The binder, a nanobody, covers a patch of DNA mismatch repair protein MutT made of β-strands and their neighbouring loops and helices. Leucines and prolines make much of this surface nonpolar, with glutamates and arginines set among them.

Target sequence: MVTERRRAARVLLLDGEDRLLLLRGTDPATPGVDWWITPGGGLEPGESTGEAALRELAEETGLREIELGPVVAYDTVAFSFQGRRYEQEQCFHLARVLGAGAGVEPVVGSGLGYGTGSGAGSGFGTGSGFGTGPGFGTGSDSPGGADEPEEHALLLTAKWWTVRELMATRETVYPSGLGEFLEQLLTDGPPVLPVRLSGGV

Starting nanobody: EVQLVESGGGLVQPGRSLTLSCAASGFTVSWSNMGWYRQAPGKQRELVAAIFGSSTNYADSVKGRFTISRDNAKNSIYLQMNSLRPEDTALYYCARIILLASGESVVWGQGTQVTVSS

Backbone model:
């Protein structure tokens, strides 16, 4: 019955061909149920959303040569894990692979912390503390945090998705409406203000 | 290839206005953290203004006088400088500010000189 509130930062990572990186996850407690999700996770204490986005991306995929872009969307999601109910506020940072980037291969789980719960992020902050220029994203030491329920799910693989694939797929993709949003983003550029995605309630 | 080309600098009297322009190629400014820096003689280069998504940020010394803006169709950023003072005399650089897990990296333009004097 107690709802725990969490903040997370997610990454809309694009390569040089405007394909979006998604990670395929599963929960050992529900075999045969797979989904695709953006890289990301909860914020650690004192962390900005940009710091969390880059840290989670590196931990989950090994990709470090990434230019962080602005927050373009936010969402509130609710889920249950291990008998606890969570309400998670999350933001979506745009990001691009640096250099000739097309074909850069992520290595899922390359951070190899074995997902033992150390340092996995948990919350989503909208706007506050998000900076521009030299004050943004300088790392600060983060105290050890509690494990996050989503961080216990297994990440199986990664795939670069085209907009066409996202619009056509029958596989479960989070957040909902991601194909349409990406198409709009690529056509019109980042919105003047971050938009609320049509997540479930 | 990434390029940043500044223009619009010059000699101007105190109290007047000037607009700097920066045309970018090889990347999209609306997706990037972009800024203007300046370096006065004998001083370190300092951030003047930055634009990143919907956010702007200004040095305290220029707040209320300078405005950064972006034109997505021209892939350009601008610095509108009003109420110029002799202390604003500097070489002004357009910058792409690349935020990495390891810190920041900055790509610089060649700079455009602004001189404010009687």
């Amino acid at each position: 019955m107690v709802t725990e509130r969490r903040r997370a930062a997610r990454v809309l990572l694009l390569d040089g061909e405007d394909r979006l990186l998604l990670l395929r996850g599963t929960d050992p407690a529900t075999p045969g149920v797979d989904w695709w999700i953006t890289p990301g996770g909860g914020l650690e204490p004192g962390e900005s959303t940009g710091e969390a986005a880059l840290r989670e991306l590196a931990e989950e995929t090994g990709l470090r040569e990434i230019e962080l872009g602005p927050v373009v969307a936010y969402d509130t999601v609710a889920f249950s894990f291990q008998g606890r109910r969570y309400e998670q506020e999350q933001c979506f940072h745009l990001a691009r692979v640096l250099g000739a980037g097309a074909g850069v291969e992520p290595v899922v789980g390359s951070g190899l912390g074995y997902g033992t719960g150390s340092g996995a992020g948990s919350g989503f902050g909208t706007g506050s503390g998000f900076g521009t220029g030299p004050g943004f994203g300088t790392g600060s030491d983060s105290p050890g945090g509690a494990d996050e329920p989503e961080e216990h799910a297994l990440l199986l693989t990664a795939k670069w998705w085209t907009v066409r694939e996202l619009m056509a797929t029958r596989e479960t993709v989070y957040p909902s409406g991601l194909g349409e949003f990406l198409e709009q983003l690529l056509t019109d550029g980042p919105p003047v203000l971050p938009v609320r995605l049509s997540g479930g309630v | 290839e990434v390029q940043l080309v500044e223009s619009g600098g010059g000699l101007v009297q105190p109290g007047r206005s000037l607009t700097l322009s920066c045309a970018a190629s090889g990347f999209t400014v609306s997706w990037s953290n972009m800024g203007w820096y300046r370096q006065a003689p004998g001083k370190q280069r300092e951030l003047v203004a930055a634009i990143f998504g919907s956010s702007t940020n200004y040095a305290d010394s220029v707040k209320g006088r300078f405005t950064i803006s972006r034109d997505n169709a021209k892939n350009s950023i601008y610095l509108q400088m009003n109420s110029l003072r002799p202390e604003d005399t500097a070489l002004y650089y357009c910058a792409r500010i690349i935020l990495l897990a390891s810190g920041e990296s900055v790509v610089w333009g060649q700079g455009t000189q602004v001189t404010v004097s009687s």

All structures and binding effects described here are computed rather than measured. Numbering is sequential along each chain and follows no antibody scheme. Each mutant is made from and compared with the baseline, the best design so far.

## Mutant 1: I98H/A101T

In binder CDR3, Ile98 rests against target Glu67, and Ala101 grazes target Leu54. Predicted binding deteriorates after I98H/A101T. No reliable pose emerges, so contacts cannot show which substitution is responsible.

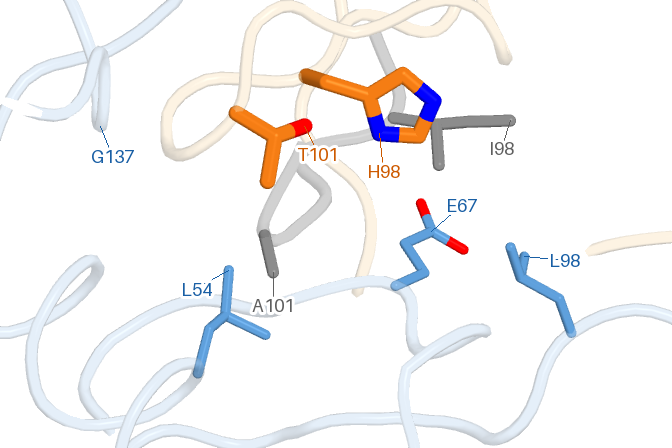
I98H/A101T overlaid near target Leu54 and Glu67, with old side chains gray, new ones orange and target residues blue. Here and below, any dashes link polar atoms that lie close in one sampled model; the discussion ignores those that don't recur across predictions.

## Mutant 2: N33D/F52L

Binder Asn33 in CDR1 brushes target Thr132, while Phe52 in CDR2 covers target Gly69, Pro70 and Thr132. N33D/F52L is likely a setback for predicted binding. Its placement is uncertain, but leucine may cover less surface, or the new charge may be costly to bury.

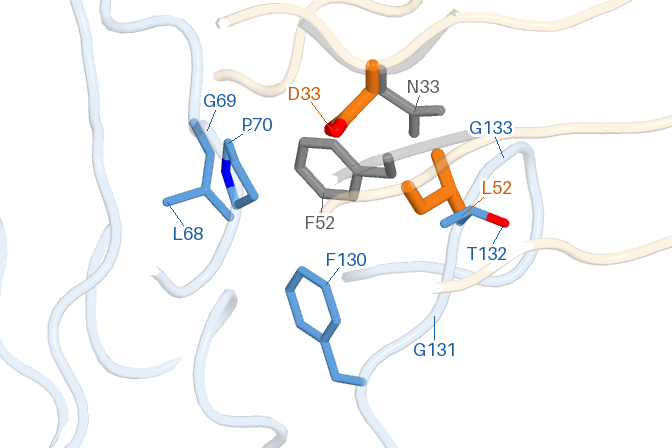
N33D/F52L overlaid near target Gly69, Pro70 and Thr132.

## Mutant 3: S30D

Binder Ser30 in CDR1 lies just within reach of target Pro70 and Pro190. Here S30D lowers predicted binding. The complex is poorly defined, perhaps because prolines offer a carboxylate neither a countercharge nor a hydrogen-bond donor.

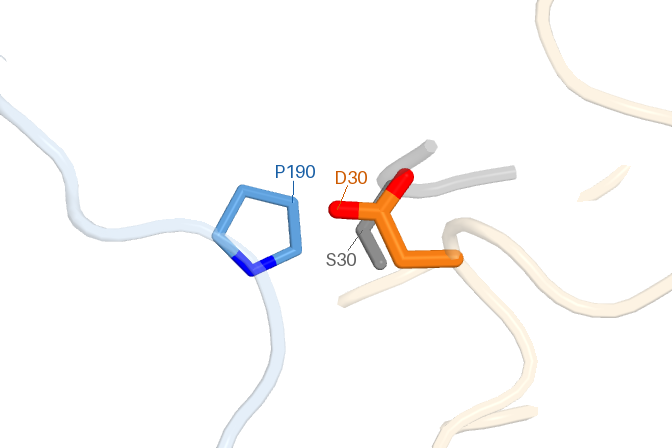
S30D beside target Pro190.

## Mutant 4: W31H/F52M

Binder Trp31 in CDR1 lies against target Leu14, Leu94, Arg96 and Pro190, and binder Phe52 against target Gly69, Pro70 and Thr132. In the models, the W31H/F52M mutant looks like a step backward. It has no dependable pose. The smaller, more polar histidine may fail to replace the indole's broad packing, although that substitution is not tested alone.

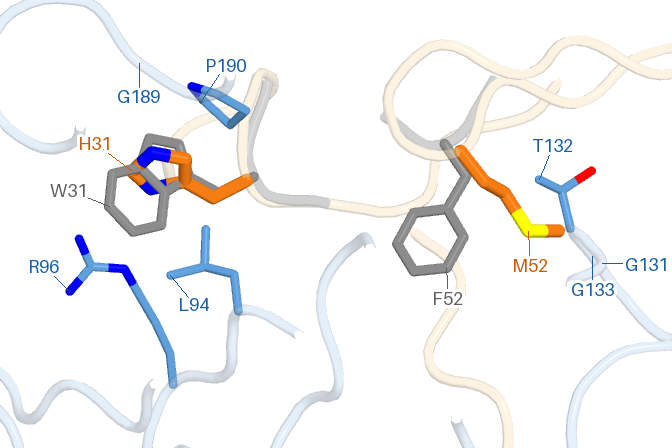
W31H/F52M overlaid near target Leu94, Arg96, Thr132 and Pro190.

## Mutant 5: N33L/L99W

Binder Asn33 skims target Thr132, and Leu99 in CDR3 meets target Leu68 through packing and a hydrogen bond between backbones. With N33L/L99W, computed binding goes down. The new contacts are unresolved; bulky tryptophan might disturb the backbone pairing, or branched leucine might fit poorly at position 33.

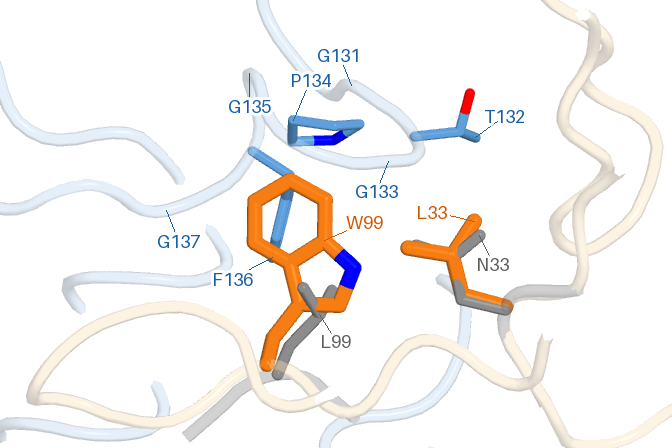
N33L/L99W overlaid near target Gly131 through Gly137.

## Mutant 6: R96N

Binder Arg96 in CDR3 forms a salt bridge with target Glu67. There is reason to expect that R96N makes binding weaker. No clear pose results, plausibly because short, neutral asparagine cannot preserve the charge pair.

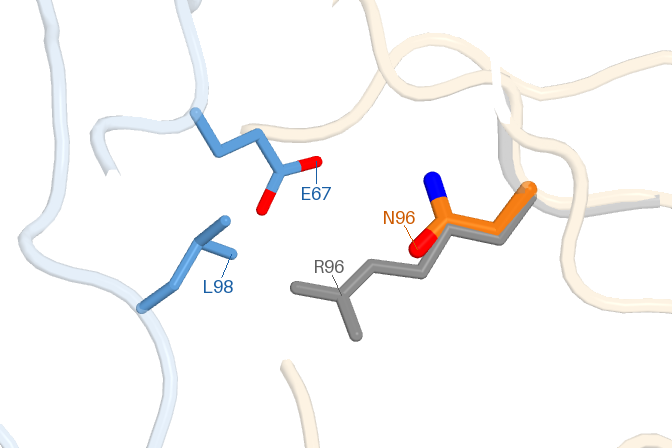
R96N overlaid near target Glu67 and Leu98.

## Mutant 7: G53P

Binder Gly53 in CDR2 makes glancing contact with target Pro70. Modelled binding deteriorates after G53P. The binder's position is uncertain, and proline may forbid a loop conformation that glycine allows.

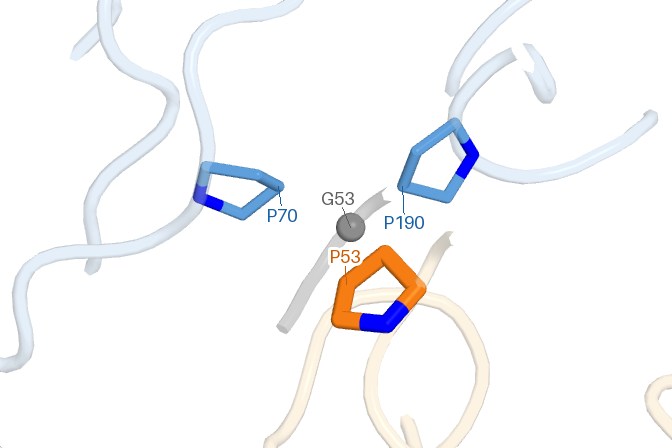
G53P near target Pro70 and Pro190.

## Mutant 8: I98R

Binder Ile98 leans on target Glu67. I98R is predicted to be a setback. Despite the nearby acid, no convincing complex forms, which suggests that this position needs compact nonpolar packing more than another positive charge.

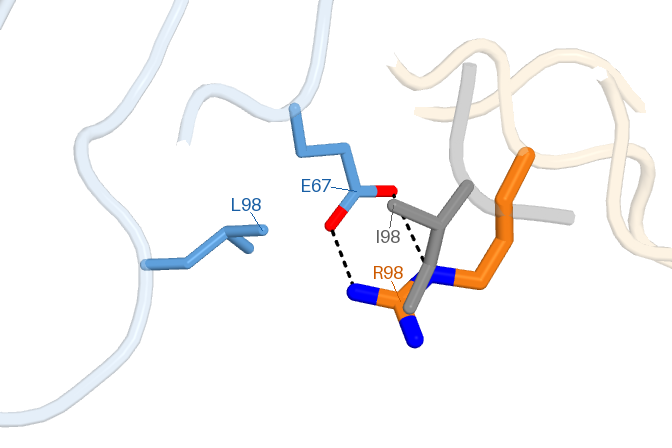
I98R near target Glu67 and Leu98.

## Mutant 9: S54L

Binder Ser54 in CDR2 sits against target Leu193. Here S54L lowers computed binding, and the starting design remains the baseline. No trustworthy pose is available, but leucine may be too large for the space, even beside a hydrophobic partner.

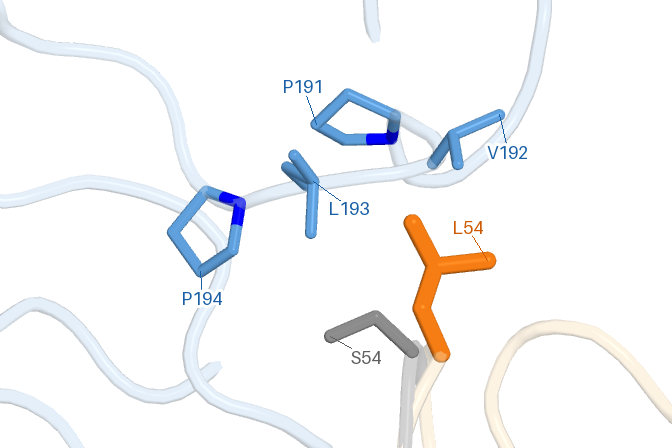
S54L overlaid near target Val192, Leu193 and Pro194.

## Mutant 10: L100T

Binder Leu100 in CDR3 only grazes target Leu54, Ile66 and Leu98. The L100T mutant looks like a large improvement in predicted binding and becomes the baseline.

The pose shifts: Thr100 lightly touches the same residues plus target Arg64, and binder Ala101 now settles against that arginine. Because the threonine's own contacts are slight, the benefit may be indirect, with a smaller, β-branched residue letting CDR3 seat better.

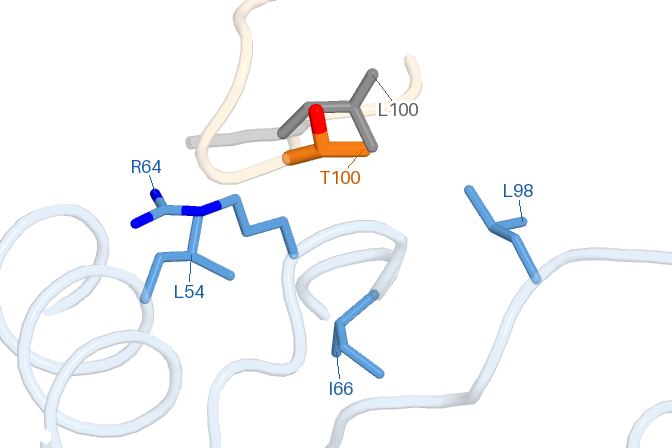
L100T among target Leu54, Arg64, Ile66 and Leu98.

## Mutant 11: G53S/R96Y

Binder Gly53 brushes target Pro70, and binder Arg96 pairs with target Glu67. With G53S/R96Y, predicted binding goes down sharply. No pose is well supported. Loss of the salt bridge is a likely cause, as with asparagine, though serine may also strain CDR2.

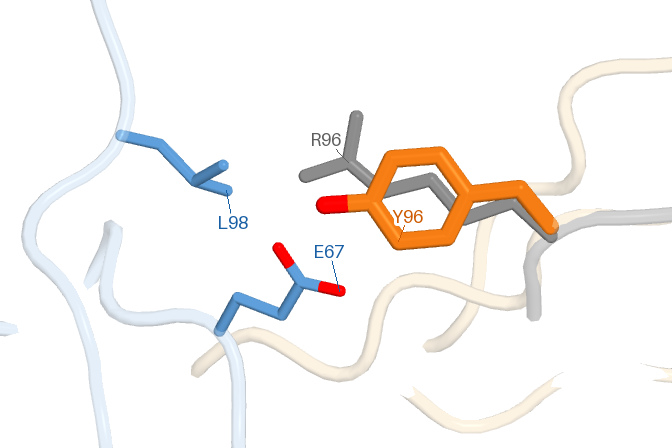
R96Y overlaid near target Glu67 and Leu98.

## Mutant 12: S30L/S54Q

Binder Ser30 and Ser54 contact target Pro190 and Leu193, respectively. There is reason to expect that S30L/S54Q makes binding much weaker. Yet Leu30 retains the proline contact, and Gln54 lies along target Val192, Leu193 and Pro194, hydrogen-bonding to the Val192 backbone. These contacts do not explain the loss.

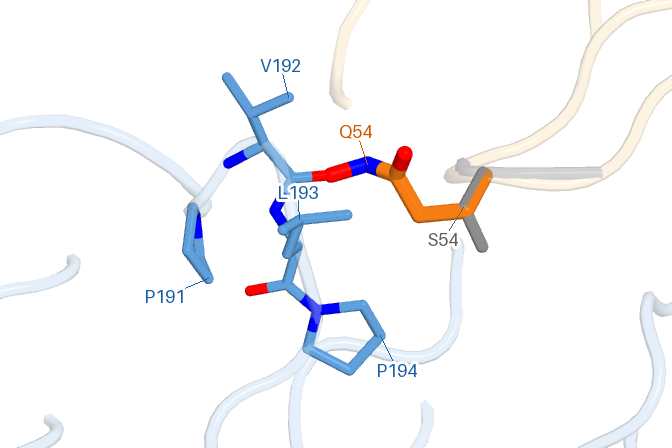
S54Q beside target Val192, Leu193 and Pro194.

## Mutant 13: S54Q/A101V

Binder Ser54 meets target Leu193, and binder Ala101 meets target Arg64. Predicted binding deteriorates after S54Q/A101V. In a shifted pose, Gln54 repeats its contacts from the previous mutant, and Val101 reaches target Leu54 as well as Arg64. Every mutant that enlarges binder position 54 fares worse, suggesting a cost that the added contacts do not reveal.

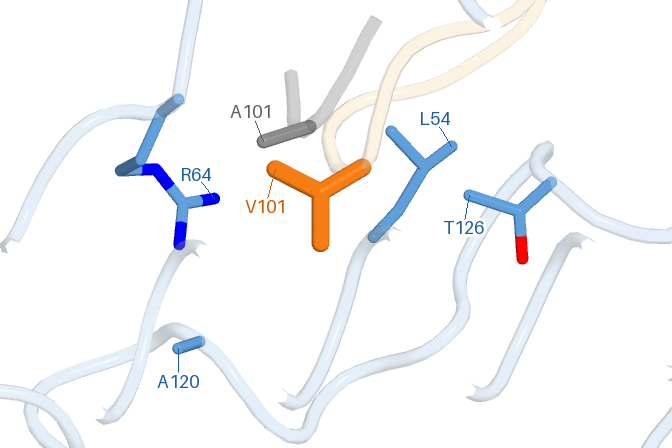
A101V near target Leu54 and Arg64.

## Mutant 14: S30T/G53T

Binder Ser30 rests on target Pro190, and binder Gly53 skims target Pro70. S30T/G53T is likely a major setback for modelled binding. The binder cannot be placed reliably; β-branched side chains may crowd the prolines or distort the binder's loops.

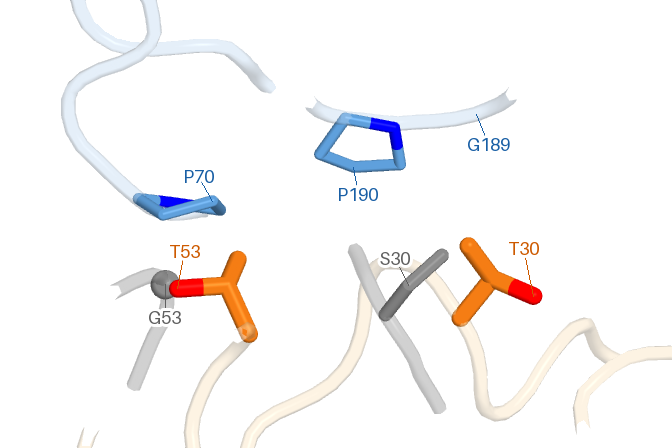
S30T/G53T near target Pro70, Gly189 and Pro190.

## Mutant 15: S32V/F52M

Binder Ser32 in CDR1 lightly touches target Glu67, while binder Phe52 now covers target Leu68, Gly69 and Pro70. Here S32V/F52M raises predicted binding, and both substitutions join the baseline.

Val32 grazes target Glu67 and Pro70, and Met52 keeps the ring's partners while adding target Phe136. Elsewhere, binder Trp31 gains target Leu185, and binder Ser102 hydrogen-bonds to target Glu65. Flexible methionine may follow the strand more closely, or valine may steady CDR1. The result also points toward W31H as the liability in mutant 4, although the backgrounds differ.

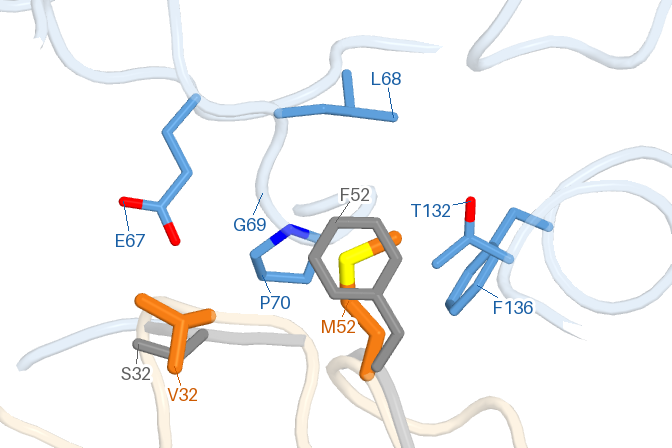
S32V/F52M near target Glu67 through Pro70 and Phe136.

## Mutant 16: N33M/L99M

Binder Asn33 now has no steady partner, while binder Leu99 retains its packing and backbone hydrogen bond with target Leu68. The N33M/L99M mutant looks like an improvement in computed binding, and both substitutions are carried forward.

Met33 reaches target Phe130, and Met99 preserves both interactions with Leu68. Methionine pairs well with aromatic rings, so the new contact may account for the gain, but neither substitution is isolated. Unbranched chains may also fit where the leucine and tryptophan pair of mutant 5 does not.

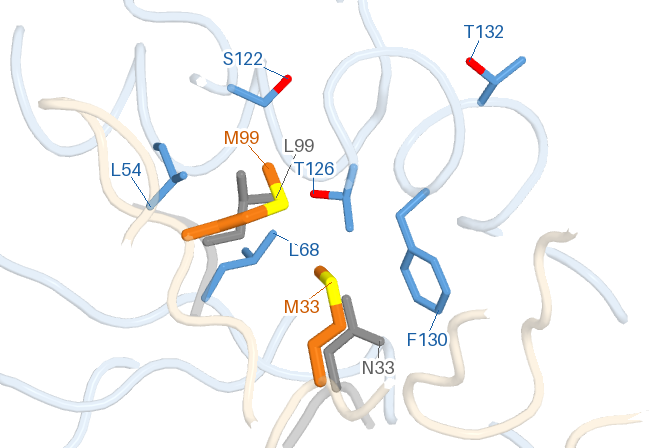
N33M/L99M near target Leu68 and Phe130.

## Mutant 17: N57T/A101Y

Binder Asn57 in CDR2 contacts target Phe130, and binder Ala101 holds target Arg64 through packing and backbone hydrogen bonds. With N57T/A101Y, predicted binding stays about level, so the baseline is kept.

Thr57 only brushes target Ser128. Tyr101 spreads over target Leu54, Arg55, Ala58 and Arg64, but the hydrogen bonds to Arg64 disappear, as does that between binder Ser102 and target Glu65. The added packing may roughly offset these losses.

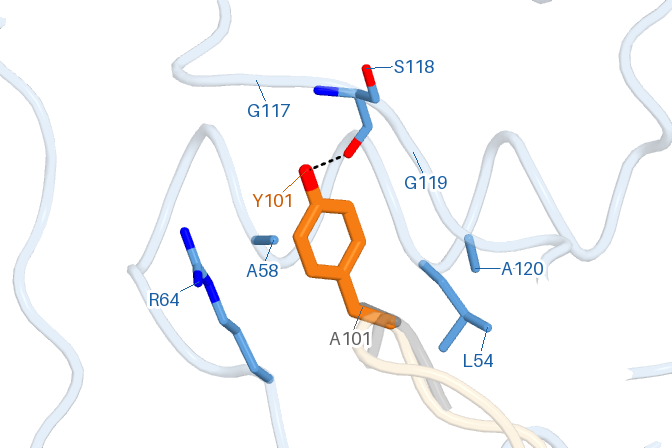
A101Y near target Leu54, Ala58 and Arg64.

## The resulting interface

The best design is mutant 16, which carries S32V/N33M/F52M/L99M/L100T. It is predicted to bind far better than the start, with a confidently modelled interface.

Final sequence: EVQLVESGGGLVQPGRSLTLSCAASGFTVSWVMMGWYRQAPGKQRELVAAIMGSSTNYADSVKGRFTISRDNAKNSIYLQMNSLRPEDTALYYCARIIMTASGESVVWGQGTQVTVSS

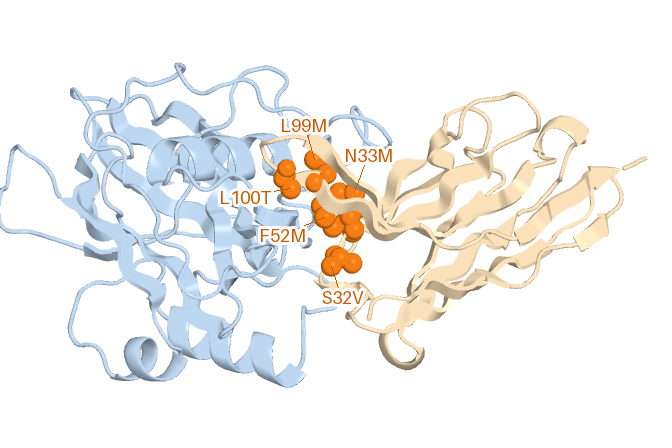
The final complex, with the target pale blue, the binder pale orange and side chains that differ from the start as orange spheres.

The predictions favor a CDR3 that follows target Arg64 through Leu68. On the binder, this calls for a positive Arg96 and a nonpolar Ile98 against target Glu67, backbone hydrogen bonds from positions 99 and 101, and Ser102 bonded to target Glu65. Threonine in place of leucine at binder position 100 is the only gain traced to a single substitution.

Nonpolar packing carries much of the rest. The models favor a large aromatic at binder position 31, against the target's leucines and Pro190, and flexible methionines at 33 and 52, which join binder Ala50, Ser55 and Asn57 around target Phe130. Binder Ser30, Gly53 and Ser54 appear best left small. The predictions argue against removing the salt bridge, placing histidine or arginine at binder position 98, and adding bulk merely to make more contacts.